Side-chain changes in an antibody against nitrogen regulatory protein P-II

A lysine on a helix of bacterial nitrogen regulatory protein P-II sits at the heart of this site, held by two isoleucines and a glutamate of an antibody Fv. All structures and outcomes here are computed predictions, judged at the interface, rather than measurements.

Target: MSNPNLITCIVQRGDADKVVAAAIKAGAEGATIYYGRGTGIRQQLGLAGRFIRPEKEIILIVTRIEETDAVFNAVVKAAKLEEKGRGFAFLHKLDRAVGFL

Starting design: VH: EVQLVESGGGLVQPGGSLRLSCAASGFTDDDYIINWVRQAPGKGLEWVGEIIIYDGKGTTHYAESVKGRFTISRDDSKNSLYLQMNSLKTEDTAVYYCARDVPRSLRSKVKPSEVGPWGQGTTVTVSS VL: DIVMTQTPLSLSVTPGQPASISCKSSQSLKVKKGVYRLNWVLQKPGQSPQRLIYEGSKRLSGVPDRFSGSGSGTDFTLKISRVEAEDVGVYYCMQDFLDTTFGQGTKLEIK

Co-folded model of the target and the binder:
Amino acid sequence: MSNPNLITCIVQRGDADKVVAAAIKAGAEGATIYYGRGTGIRQQLGLAGRFIRPEKEIILIVTRIEETDAVFNAVVKAAKLEEKGRGFAFLHKLDRAVGFL
Amino acid sequence: EVQLVESGGGLVQPGGSLRLSCAASGFTDDDYIINWVRQAPGKGLEWVGEIIIYDGKGTTHYAESVKGRFTISRDDSKNSLYLQMNSLKTEDTAVYYCARDVPRSLRSKVKPSEVGPWGQGTTVTVSS
Amino acid sequence: DIVMTQTPLSLSVTPGQPASISCKSSQSLKVKKGVYRLNWVLQKPGQSPQRLIYEGSKRLSGVPDRFSGSGSGTDFTLKISRVEAEDVGVYYCMQDFLDTTFGQGTKLEIK
């Protein structure tokens, strides 16, 4: 048995549903979304002119190891995380997990 | 048995609009994916876009060549999906297929024969 | 986005002989060892497309075992061990790692 992974993705409010749908298509079985407020990034508006708002959605996705890369890449693309100010994501290995599947 | 039937194709002038339908029957899953794929005369398959139905929500994605002009939607009352095509160009001339898929997590629980039925297609011709 | 390149684009085979079709992706399609987001689709003359292979090497139900898929990373192959008349049509590789894209297609004909 391989330990599962946790993907955390932070996007602007309103963007989470599209990211979750892409994750589900890629193999995720579900996600949890909660709300937060970011600070600091708004004062560094780039040349692109995009507004960076403080309201965020935080997406938690627990994946089996075999689907993790596909789900992570889908999340990155759907949230456009390669564009500055759109958000970010990271991955943790979980030592133990229960109830996630 | 899962069946998909496209309809609504026809002849239209450049700049015009057309709405295609994808009628689905024989499946009971609440979560699924419908892809629209097209094939220009004598050409290969080209993905147009998708709608992902998950947790009662429909989320759409489009190929760059049609983004802003085409819209995929669902009519819950008729269990039908639509492809609204606006600002049509001659290069949009094709046979249009709808194809069913399931999210990959469900794919591991679904028989392979139940993945990806395609409709028979409907022809769209855009010309003067 | 992910570009799929097929070779050859046309193939003419004597019945009973093997056939091989190559597909290359611009990015890795690997999920894990032995599992790839690559599919093979067949469109027979006058018919809608049908999927033959998923996850790089797994045959769908009803697909003869003379069809086999293999490959890893960015290089994939569909092999038909003995071509039959019913195998004529256009074969597409299709990735579904992120979005969906198709190769150009390989037309299989019988000599």
């Amino acid at each position: 048995m391989s330990n599962p992974n946790l993907i955390t993705c932070i996007v602007q409010r309103g963007d989470a549903d599209k990211v979750v749908a892409a994750a589900i298509k890629a193999g995720a079985e579900g996600a949890t979304i909660y709300y937060g407020r970011g600070t600091g990034i708004r004062q560094q508006l780039g040349l692109a002119g995009r507004f960076i708002r403080p309201e965020k959605e935080i997406i938690l996705i627990v994946t089996r190891i075999e689907e993790t890369d596909a789900v992570f890449n889908a999340v990155v693309k759907a949230a456009k995380l390669e564009e500055k100010g759109r958000g970010f994501a990271f991955l943790h290995k979980l030592d133990r997990a229960v109830g996630f599947l | 048995e899962v069946q998909l039937v496209e309809s609504g194709g026809g002849l239209v002038q450049p700049g015009g609009s057309l709405r295609l339908s994808c009628a689905a029957s024989g499946f009971t899953d609440d979560d699924y994916i419908i892809n629209w794929v097209r094939q220009a005369p004598g050409k290969g398959l080209e993905w147009v876009g998708e709608i992902i139905i998950y947790d009662g929500k429909g989320t759409t994605h489009y190929a760059e060549s049609v983004k802003g002009r085409f819209t995929i939607s669902r009519d819950d009352s008729k269990n039908s999906l639509y492809l609204q095509m606006n600002s049509l160009k001659t290069e949009d001339t094709a046979v249009y297929y709808c194809a069913r898929d399931v999210p990959r997590s469900l794919r591991s629980k679904v028989k392979p024969s139940e993945v990806g039925p395609w409709g028979q297609g409907t022809t769209v011709t855009v010309s003067s | 986005d992910i570009v799929m390149t097929q070779t050859p684009l046309s193939l003419s085979v004597t019945p009973g002989q093997p056939a091989s079709i190559s597909c290359k992706s611009s990015q890795s399609l690997k999920v894990k060892k032995g599992v790839y987001r690559l599919n093979w689709v067949l469109q027979k003359p006058g018919q809608s497309p049908q999927r033959l292979i998923y996850e790089g090497s797994k045959r769908l139900s009803g697909v003869p075992d003379r069809f086999s898929g293999s490959g890893s990373g960015t290089d994939f192959t569909l092999k038909i061990s003995r071509v039959e008349a019913e195998d004529v049509g256009v074969y597409y590789c299709m990735q579904d790692f992120l979005d969906t894209t198709f190769g150009q297609g390989t037309k299989l004909e019988i000599k």

Antibody residues carry H: or L: for the heavy or light chain, and unprefixed residues are the target's. Numbering is sequential along each chain. Each variant is compared with its parent, the best design so far.

Let's talk about H:Arg104Asp, L:Leu98Asp and L:Thr100Tyr. The arginine shares a backbone hydrogen bond with Lys25 and touches Ala26, the leucine rests against Ala74 and Lys77, and the threonine grazes Lys25. Together the changes hurt predicted binding. No reliable pose emerges, so the cause is unclear.

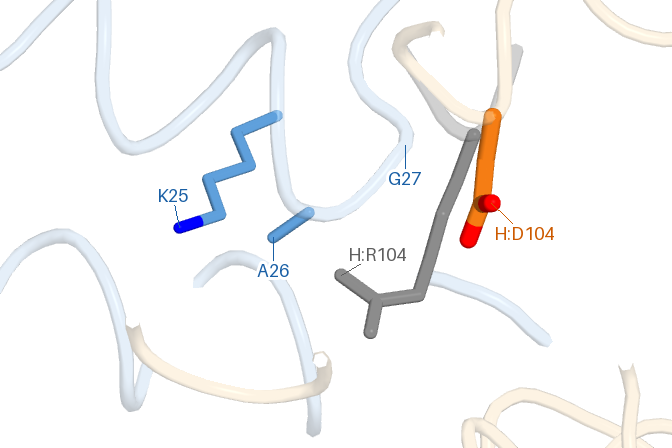
H:Arg104Asp near Lys25, Ala26 and Gly27, with the old side chain gray, the new one orange and target residues blue. The close-ups each come from a single predicted structure, whose polar contacts are dashed; the description keeps to bonds found in a majority of the models.

H:Ile33Glu replaces a CDR-H1 residue lying against Lys25. Predicted affinity declines. The pose is uncertain, but the lysine's hydrocarbon stem may prefer a nonpolar neighbor.

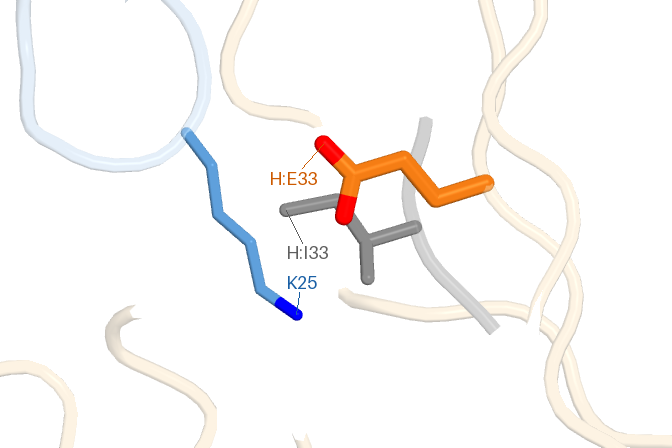
H:Ile33Glu beside Lys25.

H:Ser105Lys and H:Lys109Asn alter CDR-H3, where the serine touches Gly27 and Glu29 and the lysine forms a salt bridge with Glu29. Computed binding strength seems level with the parent, which stays. H:Lys105 takes over the bridge while H:Asn109 loses contact, apparently an even trade.

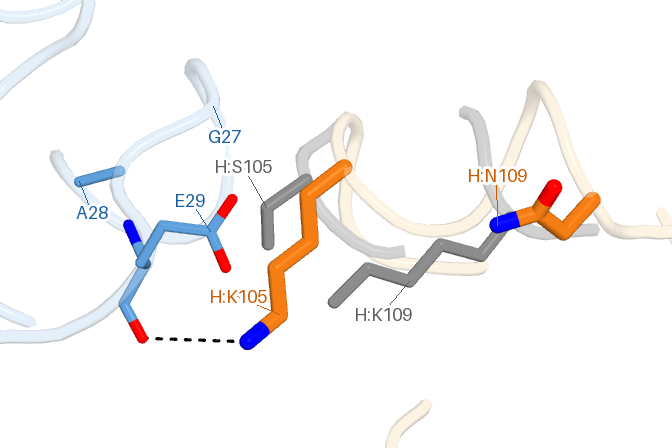
H:Ser105Lys and H:Lys109Asn near Gly27, Ala28 and Glu29.

H:Arg104Val removes the arginine beside Lys25 and Ala26. The predicted consequence for complex formation is a gain, making this the parent. Valine settles against Gly27, H:Thr59 reaches Asp17, and L:Lys32 pairs with Glu67. An uncharged side chain may fit better against this small-residue stretch.

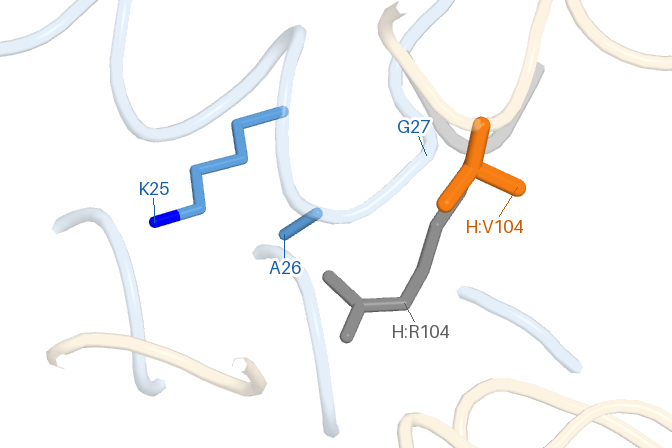
H:Arg104Val near Lys25, Ala26 and Gly27.

Consider H:Ile52Asn, L:Lys32Gly and L:Leu98Asp. The isoleucine covers Ala21 and Lys25, the lysine meets Glu66 and Glu67, and the leucine touches Ala74 and Lys77 while its backbone bonds to Lys25. The combination badly hurts predicted binding. No dependable pose results, and lost nonpolar packing or the lost Glu67 salt bridge could each contribute.

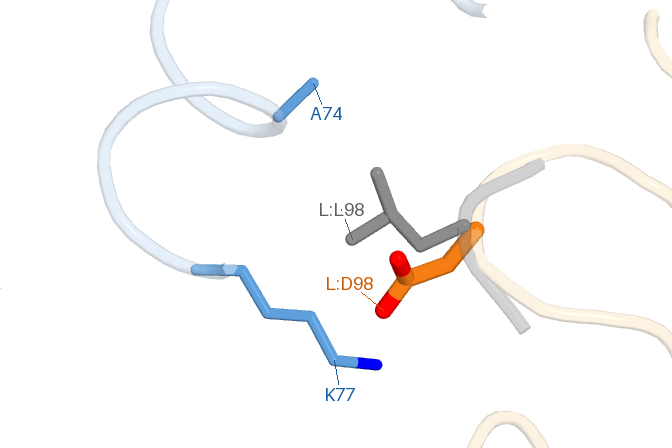
L:Leu98Asp near Ala74 and Lys77, overlaid on the parent's pose.

H:Tyr54Gln replaces a CDR-H2 ring resting on Val20 and Ile24. Predicted affinity falls steeply. The variant cannot be placed reliably, but flexible, polar glutamine probably covers this hydrophobic patch poorly.

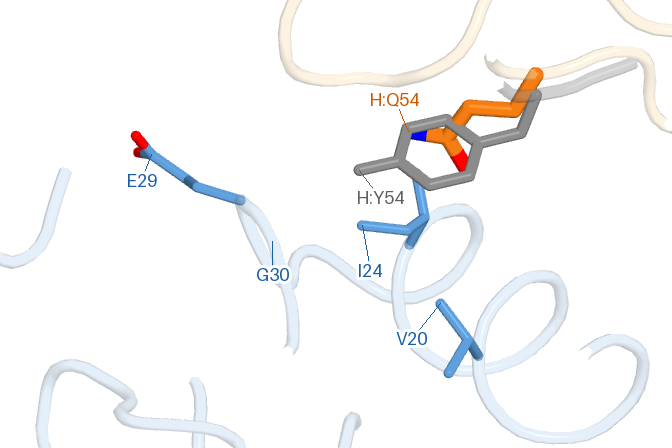
H:Tyr54Gln near Val20 and Ile24, overlaid on the parent's pose.

H:Val104Tyr and L:Leu98Tyr enlarge the residue on Gly27 and the one on Ala74 and Lys77. Modelled binding seems stronger, and both carry forward. The tyrosines keep those contacts, L:Tyr98 adds Asn73, and L:Arg37 bonds to the Lys25 backbone. Either ring may help by covering more surface.

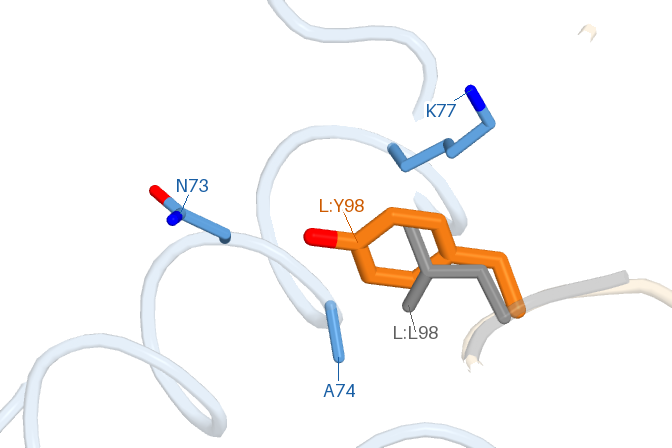
L:Leu98Tyr beside Asn73, Ala74 and Lys77.

L:Phe97Met and L:Tyr98Leu remove two CDR-L3 rings, the first on Ala70 and the second on Asn73, Ala74 and Lys77. The computed result is a loss for complex formation. Methionine only brushes Lys25, while leucine gains Ala22 but gives up Asn73 and Ala74. Thinner coverage of that helix may be responsible.

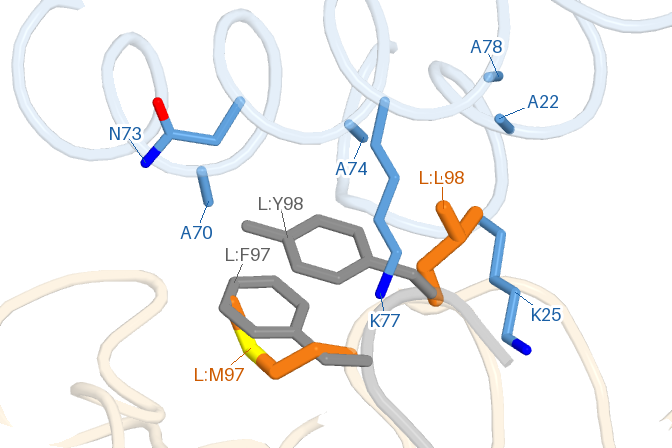
L:Phe97Met and L:Tyr98Leu near Ala22, Lys25, Ala70, Asn73, Ala74 and Lys77.

Take L:Phe97Leu, which changes only the residue on Ala70. It helps predicted binding and joins the parent. Leucine lightly touches Lys25, Ala26 and Ala70, contacts too faint to explain the gain.

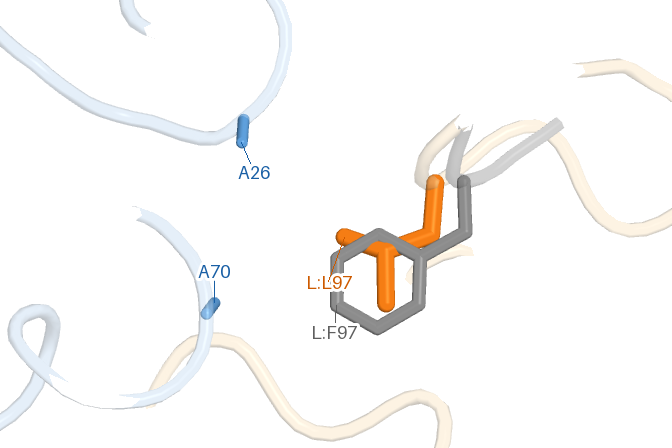
L:Phe97Leu near Ala26 and Ala70.

H:Lys57Phe replaces the CDR-H2 salt-bridge partner of Asp17. Expected affinity declines. Phenylalanine finds no lasting contact and H:Tyr54 leaves Val20. The missing charge pair is the likely cost.

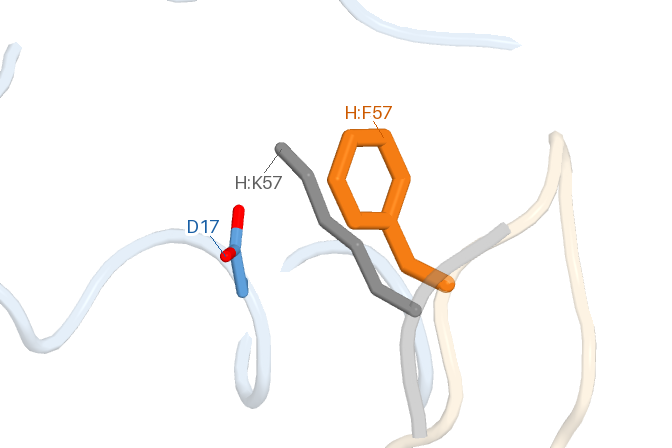
H:Lys57Phe beside Asp17.

L:Arg37Ala, L:Leu60Ile and L:Tyr98Phe come together. The arginine bonds to the Lys25 backbone, the CDR-L2 leucine has no stable contact, and the tyrosine spans Asn73, Ala74 and Lys77. Predicted binding strength is higher, and all three carry forward. Phenylalanine keeps the tyrosine's contacts, suggesting the hydroxyl is dispensable, while neither other new residue engages the target. H:Tyr104 and H:Ser105 gain backbone hydrogen bonds with Lys25 and Ile24 respectively, giving up Gly27 and Glu29. Removing the arginine may let CDR-H3 resettle, though no change is isolated.

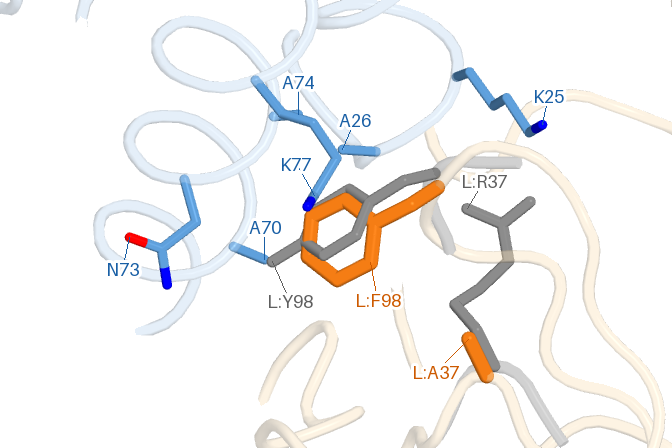
L:Tyr98Phe and L:Arg37Ala near Lys25, Asn73, Ala74 and Lys77.

L:Lys30Ile alters a CDR-L1 residue that skims Ala70. It makes no appreciable difference to modelled complex formation, so the parent stays. Isoleucine's contact is equally faint, suggesting a peripheral position.

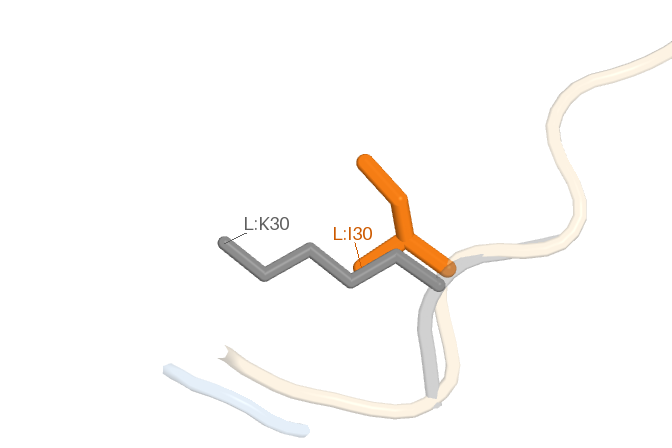
L:Lys30Ile, with no target residue close enough to draw.

Let's return to H:Ile33Glu in this parent, where isoleucine still lies against Lys25. It hurts predicted binding, even though glutamate touches Lys25 and forms a salt bridge with it. Since H:Glu50 already pairs with that lysine, a second acid may not repay the cost of shedding its water.

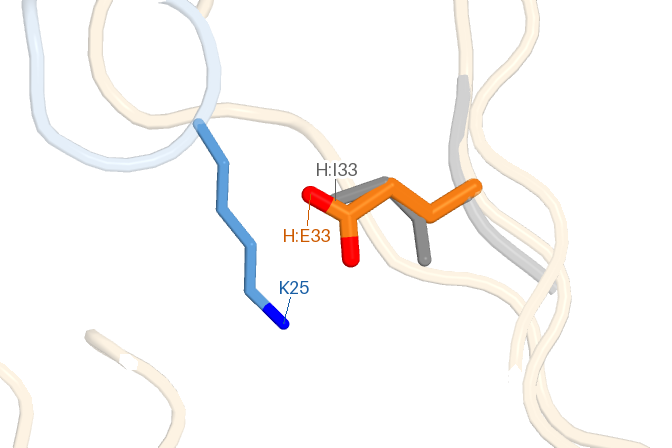
H:Ile33Glu beside Lys25.

H:Tyr54His exchanges the ring on Ile24. Predicted affinity holds about steady, and tyrosine stays. Histidine keeps the contact, and the contrast with glutamine suggests that a flat ring is what matters.

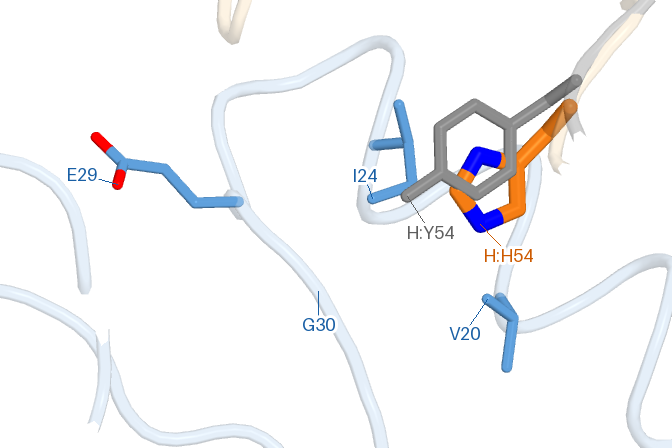
H:Tyr54His near Val20, Ile24, Glu29 and Gly30.

H:Ile33Leu and H:Tyr104Arg change two residues pressed against Lys25. Computed binding seems weaker than the parent's. Leucine retains its contact, and arginine keeps the backbone bond to Lys25 but leans on Ala26. H:Ser105 loses its hydrogen bonds to Ile24, a plausible cost that cannot be assigned to either change alone.

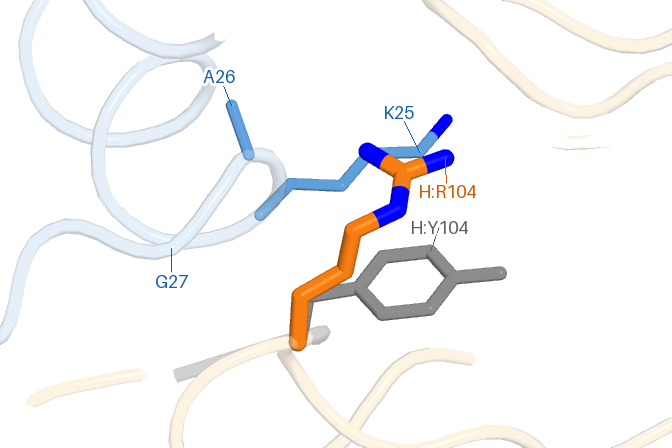
H:Tyr104Arg near Lys25, Ala26 and Gly27.

H:Pro103Gln replaces the CDR-H3 proline on Ile24. The prediction for complex formation is a loss. Glutamine merely grazes Lys25, and H:Ser105 releases Ile24 to join H:Leu106 in bonding to Glu29. Proline's rigidity probably holds the loop against the helix.

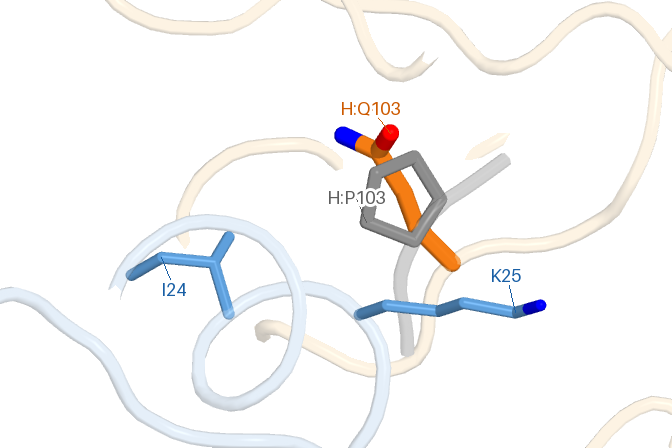
H:Pro103Gln near Ile24 and Lys25.

Now consider H:Asp29Tyr, H:Ser105Arg and L:Phe98Leu. The aspartate has no regular contact, the serine bonds to Ile24 and touches Gly27, and the phenylalanine covers Asn73, Ala74 and Lys77. Predicted binding suffers greatly. H:Tyr29 stays unengaged, arginine abandons Ile24 to lie along Gly27, Ala28 and Glu29, and leucine misses Asn73. Both losses may contribute.

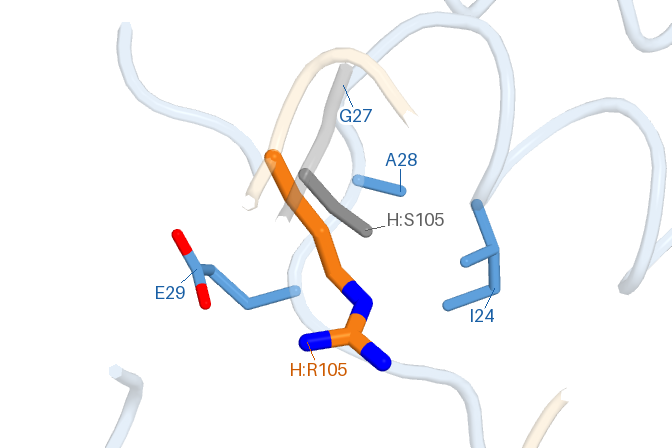
H:Ser105Arg near Ile24, Gly27, Ala28 and Glu29.

L:Lys32Arg changes the CDR-L1 residue that touches Glu66 and bridges to Glu67. Expected affinity is about the same, and lysine stays. Arginine touches both glutamates without the bridge, so a nearby positive charge may suffice.

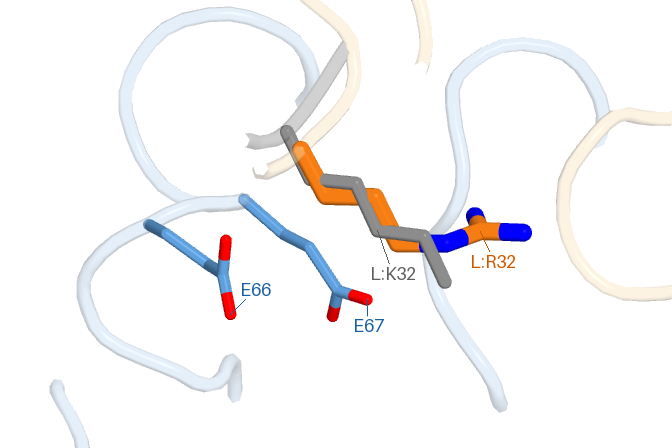
L:Lys32Arg beside Glu66 and Glu67.

The best design overall carries H:Arg104Tyr, L:Arg37Ala, L:Leu60Ile, L:Phe97Leu and L:Leu98Phe. Its predicted binding is far better than the starting design's, with moderate confidence in the modelled interface.

Final design: VH: EVQLVESGGGLVQPGGSLRLSCAASGFTDDDYIINWVRQAPGKGLEWVGEIIIYDGKGTTHYAESVKGRFTISRDDSKNSLYLQMNSLKTEDTAVYYCARDVPYSLRSKVKPSEVGPWGQGTTVTVSS VL: DIVMTQTPLSLSVTPGQPASISCKSSQSLKVKKGVYALNWVLQKPGQSPQRLIYEGSKRISGVPDRFSGSGSGTDFTLKISRVEAEDVGVYYCMQDLFDTTFGQGTKLEIK

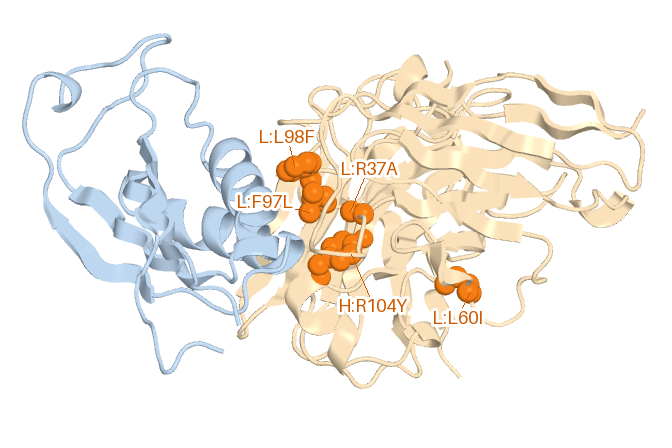
The final complex, with the target pale blue, the antibody pale orange and side chains that differ from the start as orange spheres.

The predictions favor a binder that surrounds Lys25 with nonpolar side chains at H:33 and H:52 and a single acid at H:50. Nearby, they favor a ring at H:54 against Ile24, and a CDR-H3 whose proline, tyrosine and serine at H:103 to H:105 bring its backbone alongside the target's. The helix bearing Ala70 to Lys77 is best served by leucine at L:97 and an aromatic residue at L:98, though the evidence for that ring comes from combined changes. Positive charges at H:57 and L:32 suit the acidic edges at Asp17 and Glu67.

The predictions argue against putting acids or flexible polar residues at the packing positions, and against changes that pull CDR-H3 off Ile24, even when they bring new contacts elsewhere.